Changing a minibinder against a Streptomyces aldolase

The target is a putative L-fuculose phosphate aldolase from Streptomyces. Its site combines a strand running from Arg24 to His28, the loop after it, a short helix bearing His13 and Tyr17, and a helical face stretching from Val104 to Glu116.

Target sequence: MSGPRPSKEFPLHTAFYQRDAEARAVVHLHSRQATGASCLEPWSDKSALPPLTPYFVMRVGQTPLLPYAPPGDREQAERMRALPFPFRAALLQNHGPVVTGTSVRAAVETVVELEETAALLLALGSSAARLLTAEEARELARRYESPWGD

Starting binder, 94 residues: GEERREEIVVVVIRVDDKEDRFEEDDDGRDLGFTIEIRTADGIRFPLRIHVRNDENAVVDIVEALKRLLRRFGLAASVYALLYVRRVLRDLRRR

The predicted pose of the binder on its target:
């Protein structure tokens, strides 16, 4: 195996910490459903996943899709850092999720909910689905202080 | 249920070096590591965690790992979890 030789660390954690002074943990894994969702066209420019459930909006929030980057790429973290909207989770295209939280526990709960939402999206496939409206999502995000919108 | 779960047979822990963390104003207690979990049927489940300085980081990481394993249908023996706890505690001390 000639794995990529990251002579440096995992810079996405640094990018999250630079974006959010309250961030204390970053978790990344290749969870199956979220990785599958990362292979689809994103729902919007701010979120790969649509607001299918109130729990996605409340517990995860908008989840940008970061364009594919090969192993060893150094620019992906800067692209994430520079995004001009709030988020606590992102999908790495064709790879999987990366999530931040105020604790490891919070980050893990977020990544678990992200996986549930991705599973629902994939199970629906091309079926027509009623999404939360923009107003419904904004109200939930405001009430639960989750990232949605600008 | 009582559905068969994939058992974890190998746990590999790699600690990310903090070589650029000699500076005095660093929180000094960041833990970055990769845990690779492999099952008897060869499924690999790499997990990367970075945690900023926290006195309870080891406990929080072990609990988070249990949560993730449960969610993803991976069974971990008590010995595997105790091994992770011991390794992380040893690495935190130096």
């Amino acid at each position: 195996m000639s794995g990529p030789r990251p002579s440096k660390e995992f810079p996405l954690h640094t990018a999250f910490y630079q974006r959010d002074a309250e961030a204390r943990a970053v978790v990344h894994l290749h969870s199956r459903q979220a990785t599958g969702a990362s292979c689809l066209e994103p729902w919007s420019d701010k979120s790969a996943l649509p607001p299918l459930t109130p729990y996605f909006v409340m517990r995860v929030g908008q989840t940008p899709l970061l364009p594919y980057a090969p192993p060893g790429d150094r620019e992906q973290a800067e692209r994430m850092r520079a995004l001009p909207f709030p988020f606590r989770a992102a999908l790495l295209q064709n790879h999987g999720p990366v999530v931040t939280g105020t604790s490891v526990r919070a980050a893990v709960e977020t990544v678990v909910e992200l996986e549930e939402t991705a599973a629902l999206l994939l199970a629906l496939g091309s079926s027509a689905a009623r999404l939360l409206t923009a107003e419904e999502a904004r109200e939930l995000a405001r009430r639960y202080e989750s990232p949605w919108g600008d | 249920g009582e559905e068969r779960r994939e058992e974890i047979v190998v746990v590999v822990i790699r600690v990310d070096d903090k070589e650029d963390r000699f500076e005095e104003d660093d929180d000094g207690r960041d833990l970055g590591f990769t845990i690779e979990i492999r099952t008897a049927d060869g499924i690999r489940f790499p997990l990367r965690i970075h945690v900023r300085n926290d006195e309870n980081a080891v406990v929080d990481i072990v609990e988070a790992l249990k949560r993730l394993l449960r969610r993803f249908g991976l069974a971990a023996s008590v010995y595997a979890l105790l091994y992770v706890r011991r390794v992380l505690r040893d690495l935190r001390r130096r």

Nothing here has been tested at the bench, so structures and binding effects alike are computed predictions.

At the start, the binder's third strand pairs with the target's strand, while its first helix lies across the target's Val104, Val108 and Val112. Each mutant is made from the working design, the best so far, and compared with it.

The p.Arg52Gln mutant's predicted binding underperforms the working design. The binder's Arg52, in a loop just past the third strand, rests against the target's Tyr17 and Arg24 and forms a backbone hydrogen bond with Arg24. Glutamine removes a pairing of like charges, yet the mutant has no reliable placement on the target. Arginine may contribute more than its charge costs.

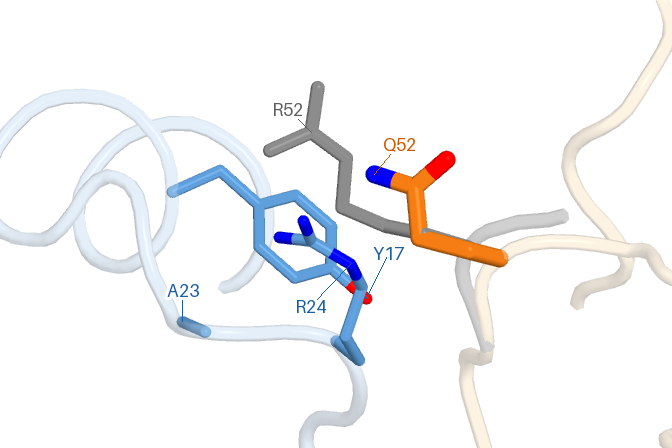
The p.Arg52Gln change by the target's Tyr17, Ala23 and Arg24, with the old side chain gray, the new one orange and target residues blue. Each close-up shows one of several predicted models, with close polar atoms joined by dashes; the discussion ignores those that don't recur across predictions.

The p.His50Phe mutant is predicted to bind less avidly than the working design. On the third strand, His50 touches the target's His13 and Tyr17 and hydrogen bonds to Tyr17. Phenylalanine keeps the backbone bond to the target's Val26 and meets Phe10 and His13, but loses Tyr17 as the binder shifts. A ring without polar atoms seems a poor substitute here.

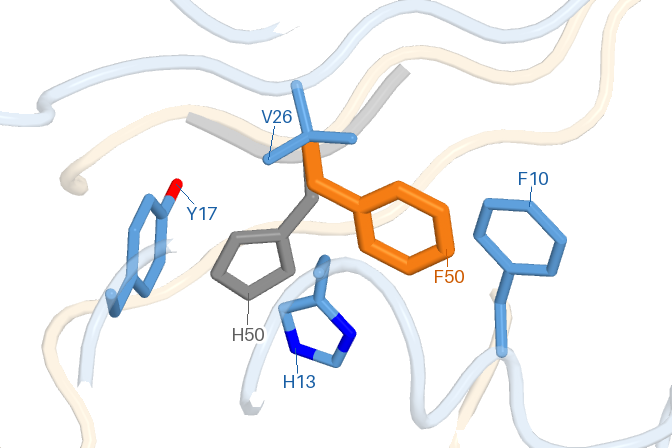
The p.His50Phe change with the target's Phe10, His13, Tyr17 and Val26.

According to the prediction, the p.Ala64Arg mutant binds far worse than the working design. Ala64, on the binder's first helix, nestles against the target's Val104 and Val108. With arginine, no dependable complex emerges, probably because a long, charged side chain cannot fit this close, greasy contact.

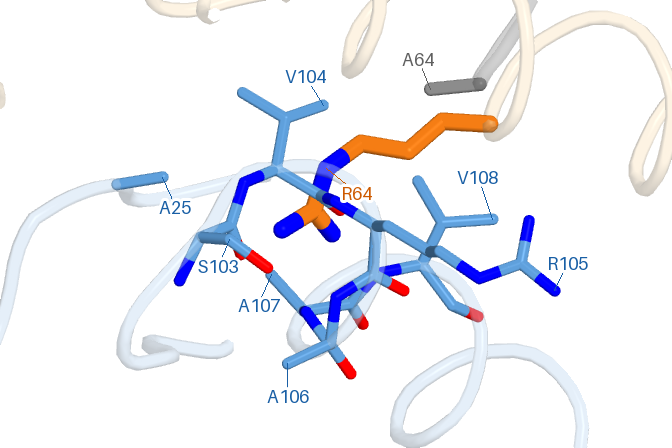
The p.Ala64Arg mutant laid onto the earlier pose, with the target's Ala25 and Ser103 through Val108.

Should the binder carry p.His50Lys, its affinity is expected to fall sharply. Its position on the target becomes uncertain. A flexible, charged lysine presumably cannot reproduce histidine's compact fit and hydrogen bonding at the target's Tyr17.

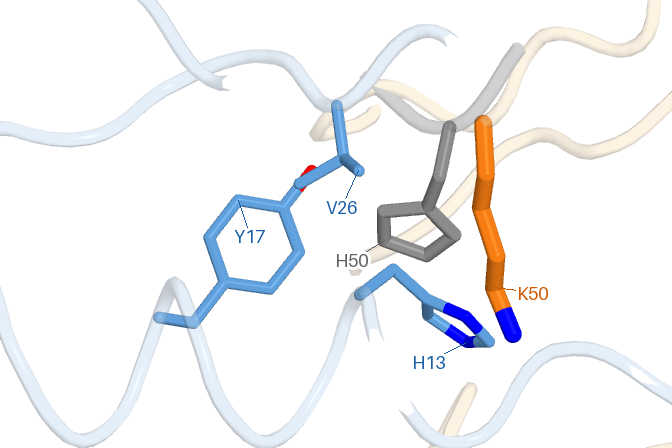
The p.His50Lys change with the target's His13, Tyr17 and Val26.

Combining p.Ile49Val, p.Arg52Met and p.Ala64Ile has the predicted consequence of greatly weakened binding. The binder's Ile49 only grazes the target's Val26, Val27 and Val104, while the other two positions make firmer contacts. The mutant finds no convincing pose, and the blame cannot be divided among the three.

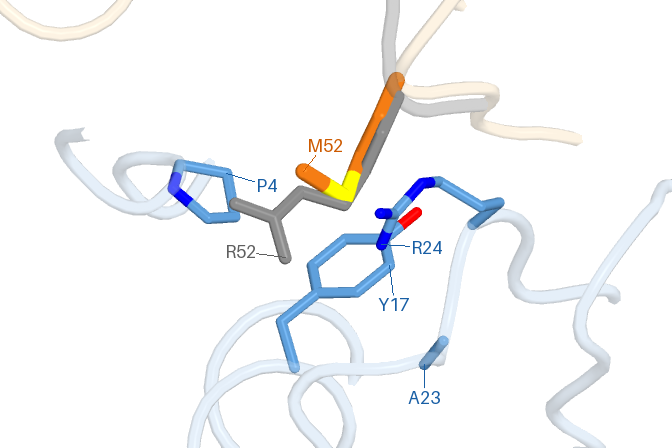
The p.Arg52Met change with the target's Pro4, Tyr17, Ala23 and Arg24.

Following p.Pro46Ile, the target is predicted to be bound far better than by the working design. Pro46, on the third strand, leans on the target's His30 but has no backbone NH to donate. Isoleucine keeps the contact and adds a backbone hydrogen bond with His30, plausibly extending the strand pairing. The binder's Arg52 also gains a hydrogen bond to the target's Ala23 backbone, and its Leu68 reaches the target's Leu29. This becomes the working design.

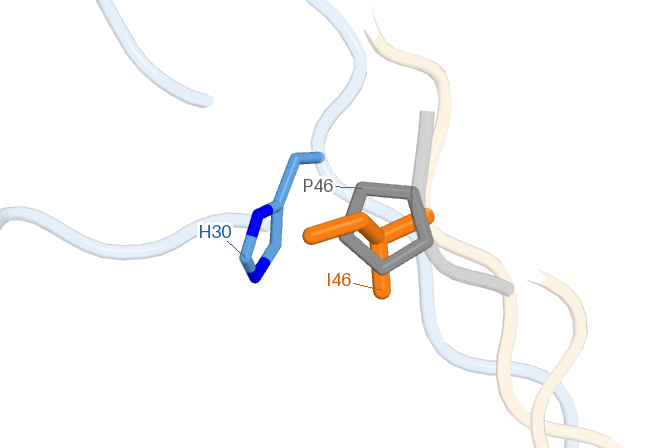
The p.Pro46Ile change beside the target's His30.

The p.Phe45Asn mutant's modelled binding falls far short of the working design. The binder's Phe45, also on the third strand, covers the target's Leu29. Asparagine makes no lasting contact, the binder shifts, and the new contacts of its Arg52 and Leu68 disappear. The target's Leu29 appears to need a hydrophobic partner.

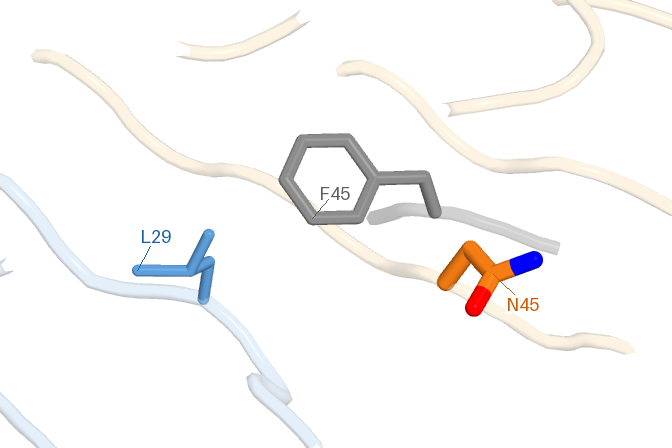
The p.Phe45Asn change beside the target's Leu29.

The p.Arg52Tyr mutant is expected to bind less avidly than the working design. Tyrosine retains the contacts with the target's Tyr17 and Arg24, but drops the hydrogen bond to Ala23. The binder moves, and its Ala64 leaves the target's Val104. Bulk alone apparently does not replace arginine's reach and hydrogen bonding.

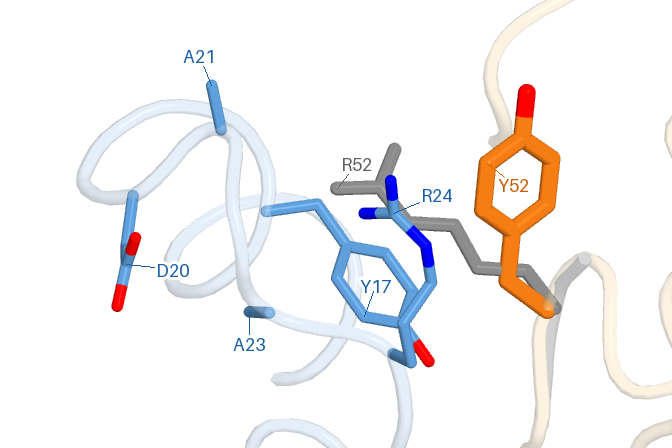
The p.Arg52Tyr change with the target's Tyr17, Asp20, Ala21, Ala23 and Arg24.

With p.Asp16Arg, p.Asp17Pro and p.Glu19Pro together, the prediction is worse binding than the working design. Of these binder loop residues, only Asp17 holds the target, through a backbone hydrogen bond to Ser7. None of the replacements keeps a steady contact, and the pose shifts. The lost bond or a stiffer loop could be responsible, but no change is isolated.

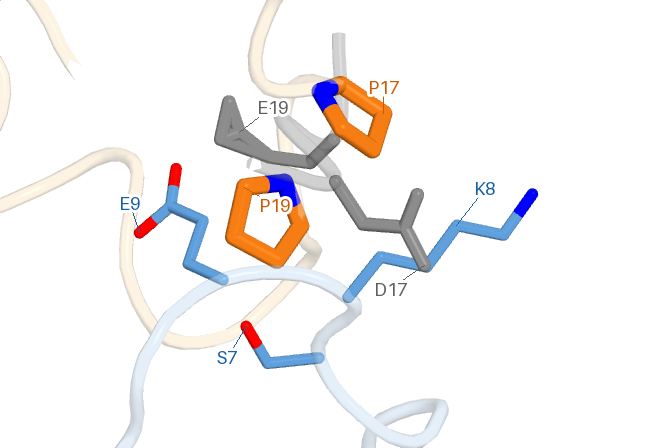
The p.Glu19Pro and p.Asp17Pro changes near the target's Ser7, Lys8 and Glu9, with the old binder laid onto the new pose.

Should the binder carry p.Glu19Ala, p.Phe22Met and p.Ala64Ile, its computed affinity drops steeply. Loop position 19 stays out of contact, Met22 gains the target's Thr14, and Ile64 adds the target's Arg105 to its two valines. However, the binder shifts, losing contacts from Arg67, Leu68 and Phe72, including a salt bridge to the target's Glu109. Isoleucine may wedge the helix away, though the other changes could contribute.

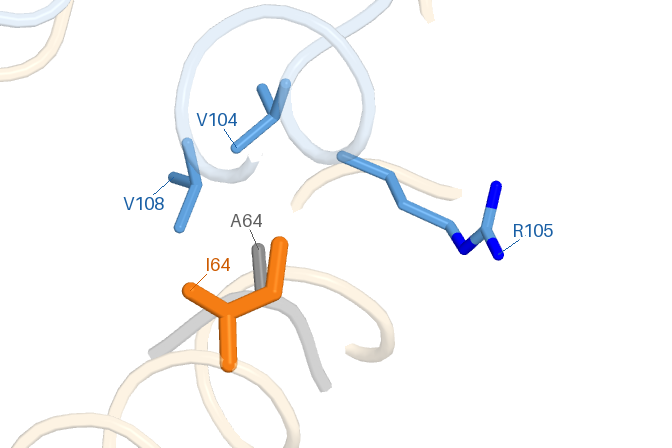
The p.Ala64Ile change with the target's Val104, Arg105 and Val108.

The modelled consequence of p.Glu19Asn is essentially preserved binding. Neither side chain at this loop position engages the target steadily. The salt bridge from the binder's Arg67 to the target's Glu109 is lost too, suggesting it is dispensable. The working design stays as it is.

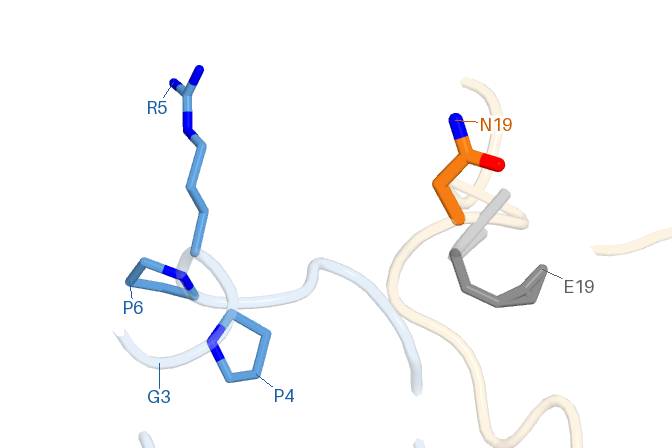
The p.Glu19Asn change near the target's Gly3, Pro4, Arg5 and Pro6.

Following p.Arg52Ser, the target is expected to be bound far worse than by the working design. Serine keeps none of arginine's contacts with the target's Tyr17, Ala23 and Arg24. The binder shifts, and its Arg48 and His50 lose their backbone bonds to the target's His28 and Val26. Arg52 thus seems to secure one end of the strand pairing.

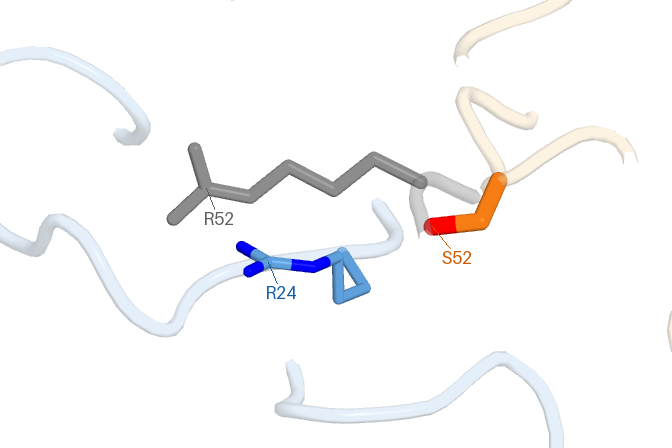
The p.Arg52Ser change near the target's Arg24, with the old binder laid onto the new pose.

The mutant with p.Leu47Val, p.Arg48Ser and p.Asp54Ile outperforms the working design in predicted binding. On the third strand, Val47 still touches the target's Leu29, while Ser48 gives up arginine's packing against Phe10 and His28 but keeps the backbone bond to His28. Loop position 54 remains out of contact. In the shifted pose, the binder's Asp60 forms a salt bridge with the target's Arg105, and its Arg67 meets Val108 and Val112. Smaller strand side chains may let the helix settle, but no single change can take the credit. All three enter the working design.

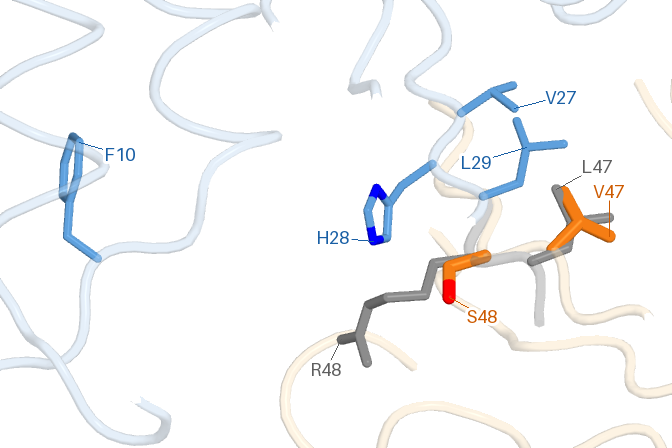
The p.Arg48Ser and p.Leu47Val changes with the target's Phe10, Val27, His28 and Leu29.

The p.Asp20Ile mutant is predicted to bind less avidly than the working design. Neither residue at this binder loop position has a stable target contact. The binder's Ile46 even regains its hold on the target's His30, which had lapsed in the working design, so the contacts do not explain the decline.

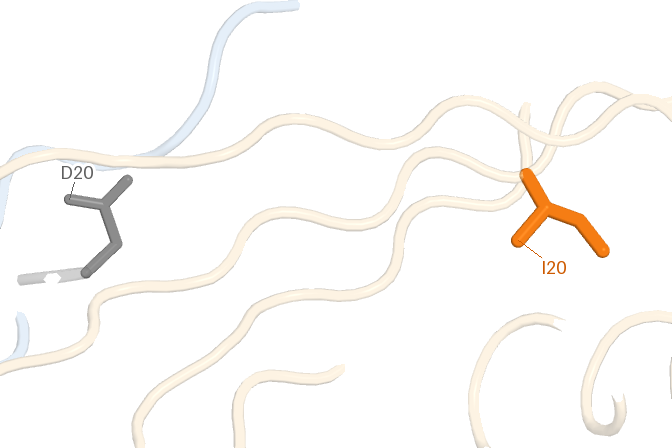
The p.Asp20Ile change, with the old binder laid onto the new pose and no target residue close enough to draw.

According to the prediction, the p.Asp17Pro mutant binds better than the working design. By now the binder's Asp17 has no steady target contact to lose, and proline makes none either, but the binder's Glu24 gains a hydrogen bond to the target's Gln18. Proline may steady the loop. Earlier it came with two other changes and a bond to Ser7 at stake, so context seems to matter. This becomes the working design.

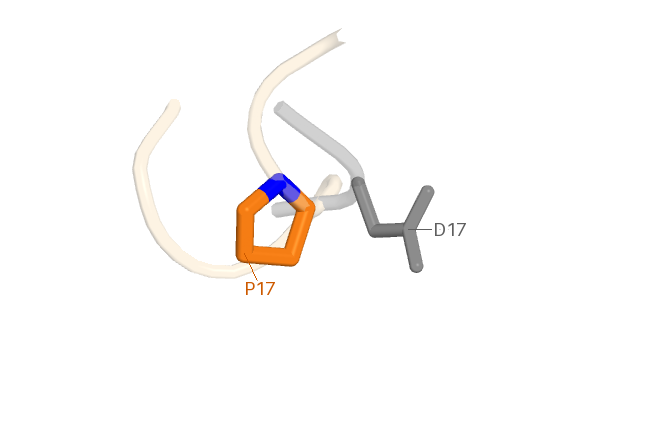
The p.Asp17Pro change, with no target residue close enough to draw.

Should the binder carry p.His50Ser, its affinity is predicted to fall. Serine keeps the bonds to the target's Tyr17 and Val26, adds one to His13 and touches Phe10. Yet the binder shifts, pulling its Asp20 off the target's Pro11 and His13, and its Phe22 off Thr14. Histidine's size may matter alongside its hydrogen bonding.

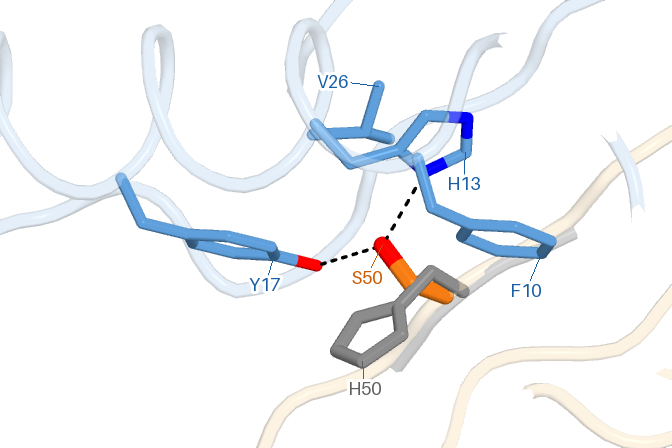
The p.His50Ser change with the target's Phe10, His13, Tyr17 and Val26.

Combining p.His50Ser, p.Asp60Arg and p.Phe72Glu has the computed consequence of much weaker binding. Ser50 again bonds to the target's His13 and Tyr17, while helix position 60 only brushes the target before and after. Glu72 loses phenylalanine's contacts with the target's Leu29, Ser31 and Glu115, and the binder shifts. An acid beside Glu115 is a plausible liability, though it is never tried alone.

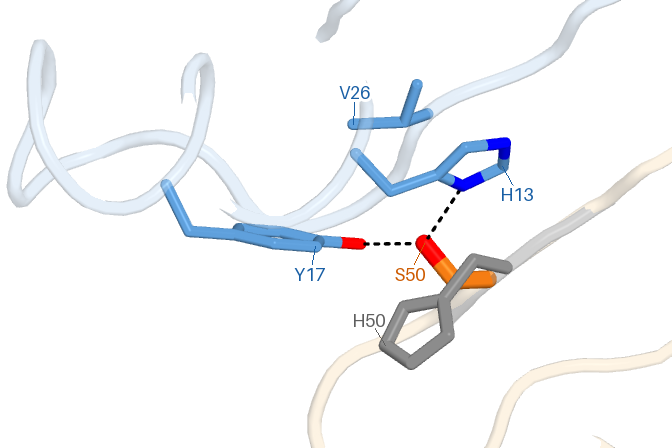
The p.His50Ser change in the triple mutant, with the target's His13, Tyr17 and Val26.

The best design overall carries p.Asp17Pro, p.Pro46Ile, p.Leu47Val, p.Arg48Ser and p.Asp54Ile. It is predicted to bind far better than the start, with a confidently modelled interface.

Final binder: GEERREEIVVVVIRVDPKEDRFEEDDDGRDLGFTIEIRTADGIRFIVSIHVRNIENAVVDIVEALKRLLRRFGLAASVYALLYVRRVLRDLRRR

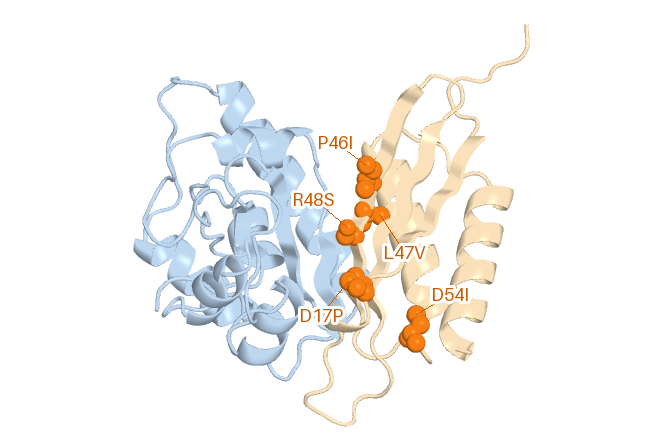
The final complex, with the target pale blue, the binder pale orange and side chains that differ from the start as orange spheres.

The predictions favor a binder strand that pairs with the target's Arg24, Val26 and His28 through positions 52, 50 and 48. They favor arginine at 52, despite the target's nearby Arg24, and histidine at 50 against the target's His13 and Tyr17. Every replacement tried at either position fares worse. Position 48 can be small, and isoleucine beats proline at 46, although its bond to the target's His30 does not persist in the final model.

They also favor hydrophobic cover for the target's Leu29, from the binder's Phe45, Val47 and Phe72, and a small residue at 64 against the target's Val104 and Val108. The binder's Arg67 and Arg71 suit the target's acidic Glu109 and Glu116, while proline at binder position 17 may help its loop lie along the target's short helix. The things to avoid, on these predictions, are polar replacements for the phenylalanines at 45 and probably 72, bulk at 64, and changes that add a local contact while displacing the rest of the binder.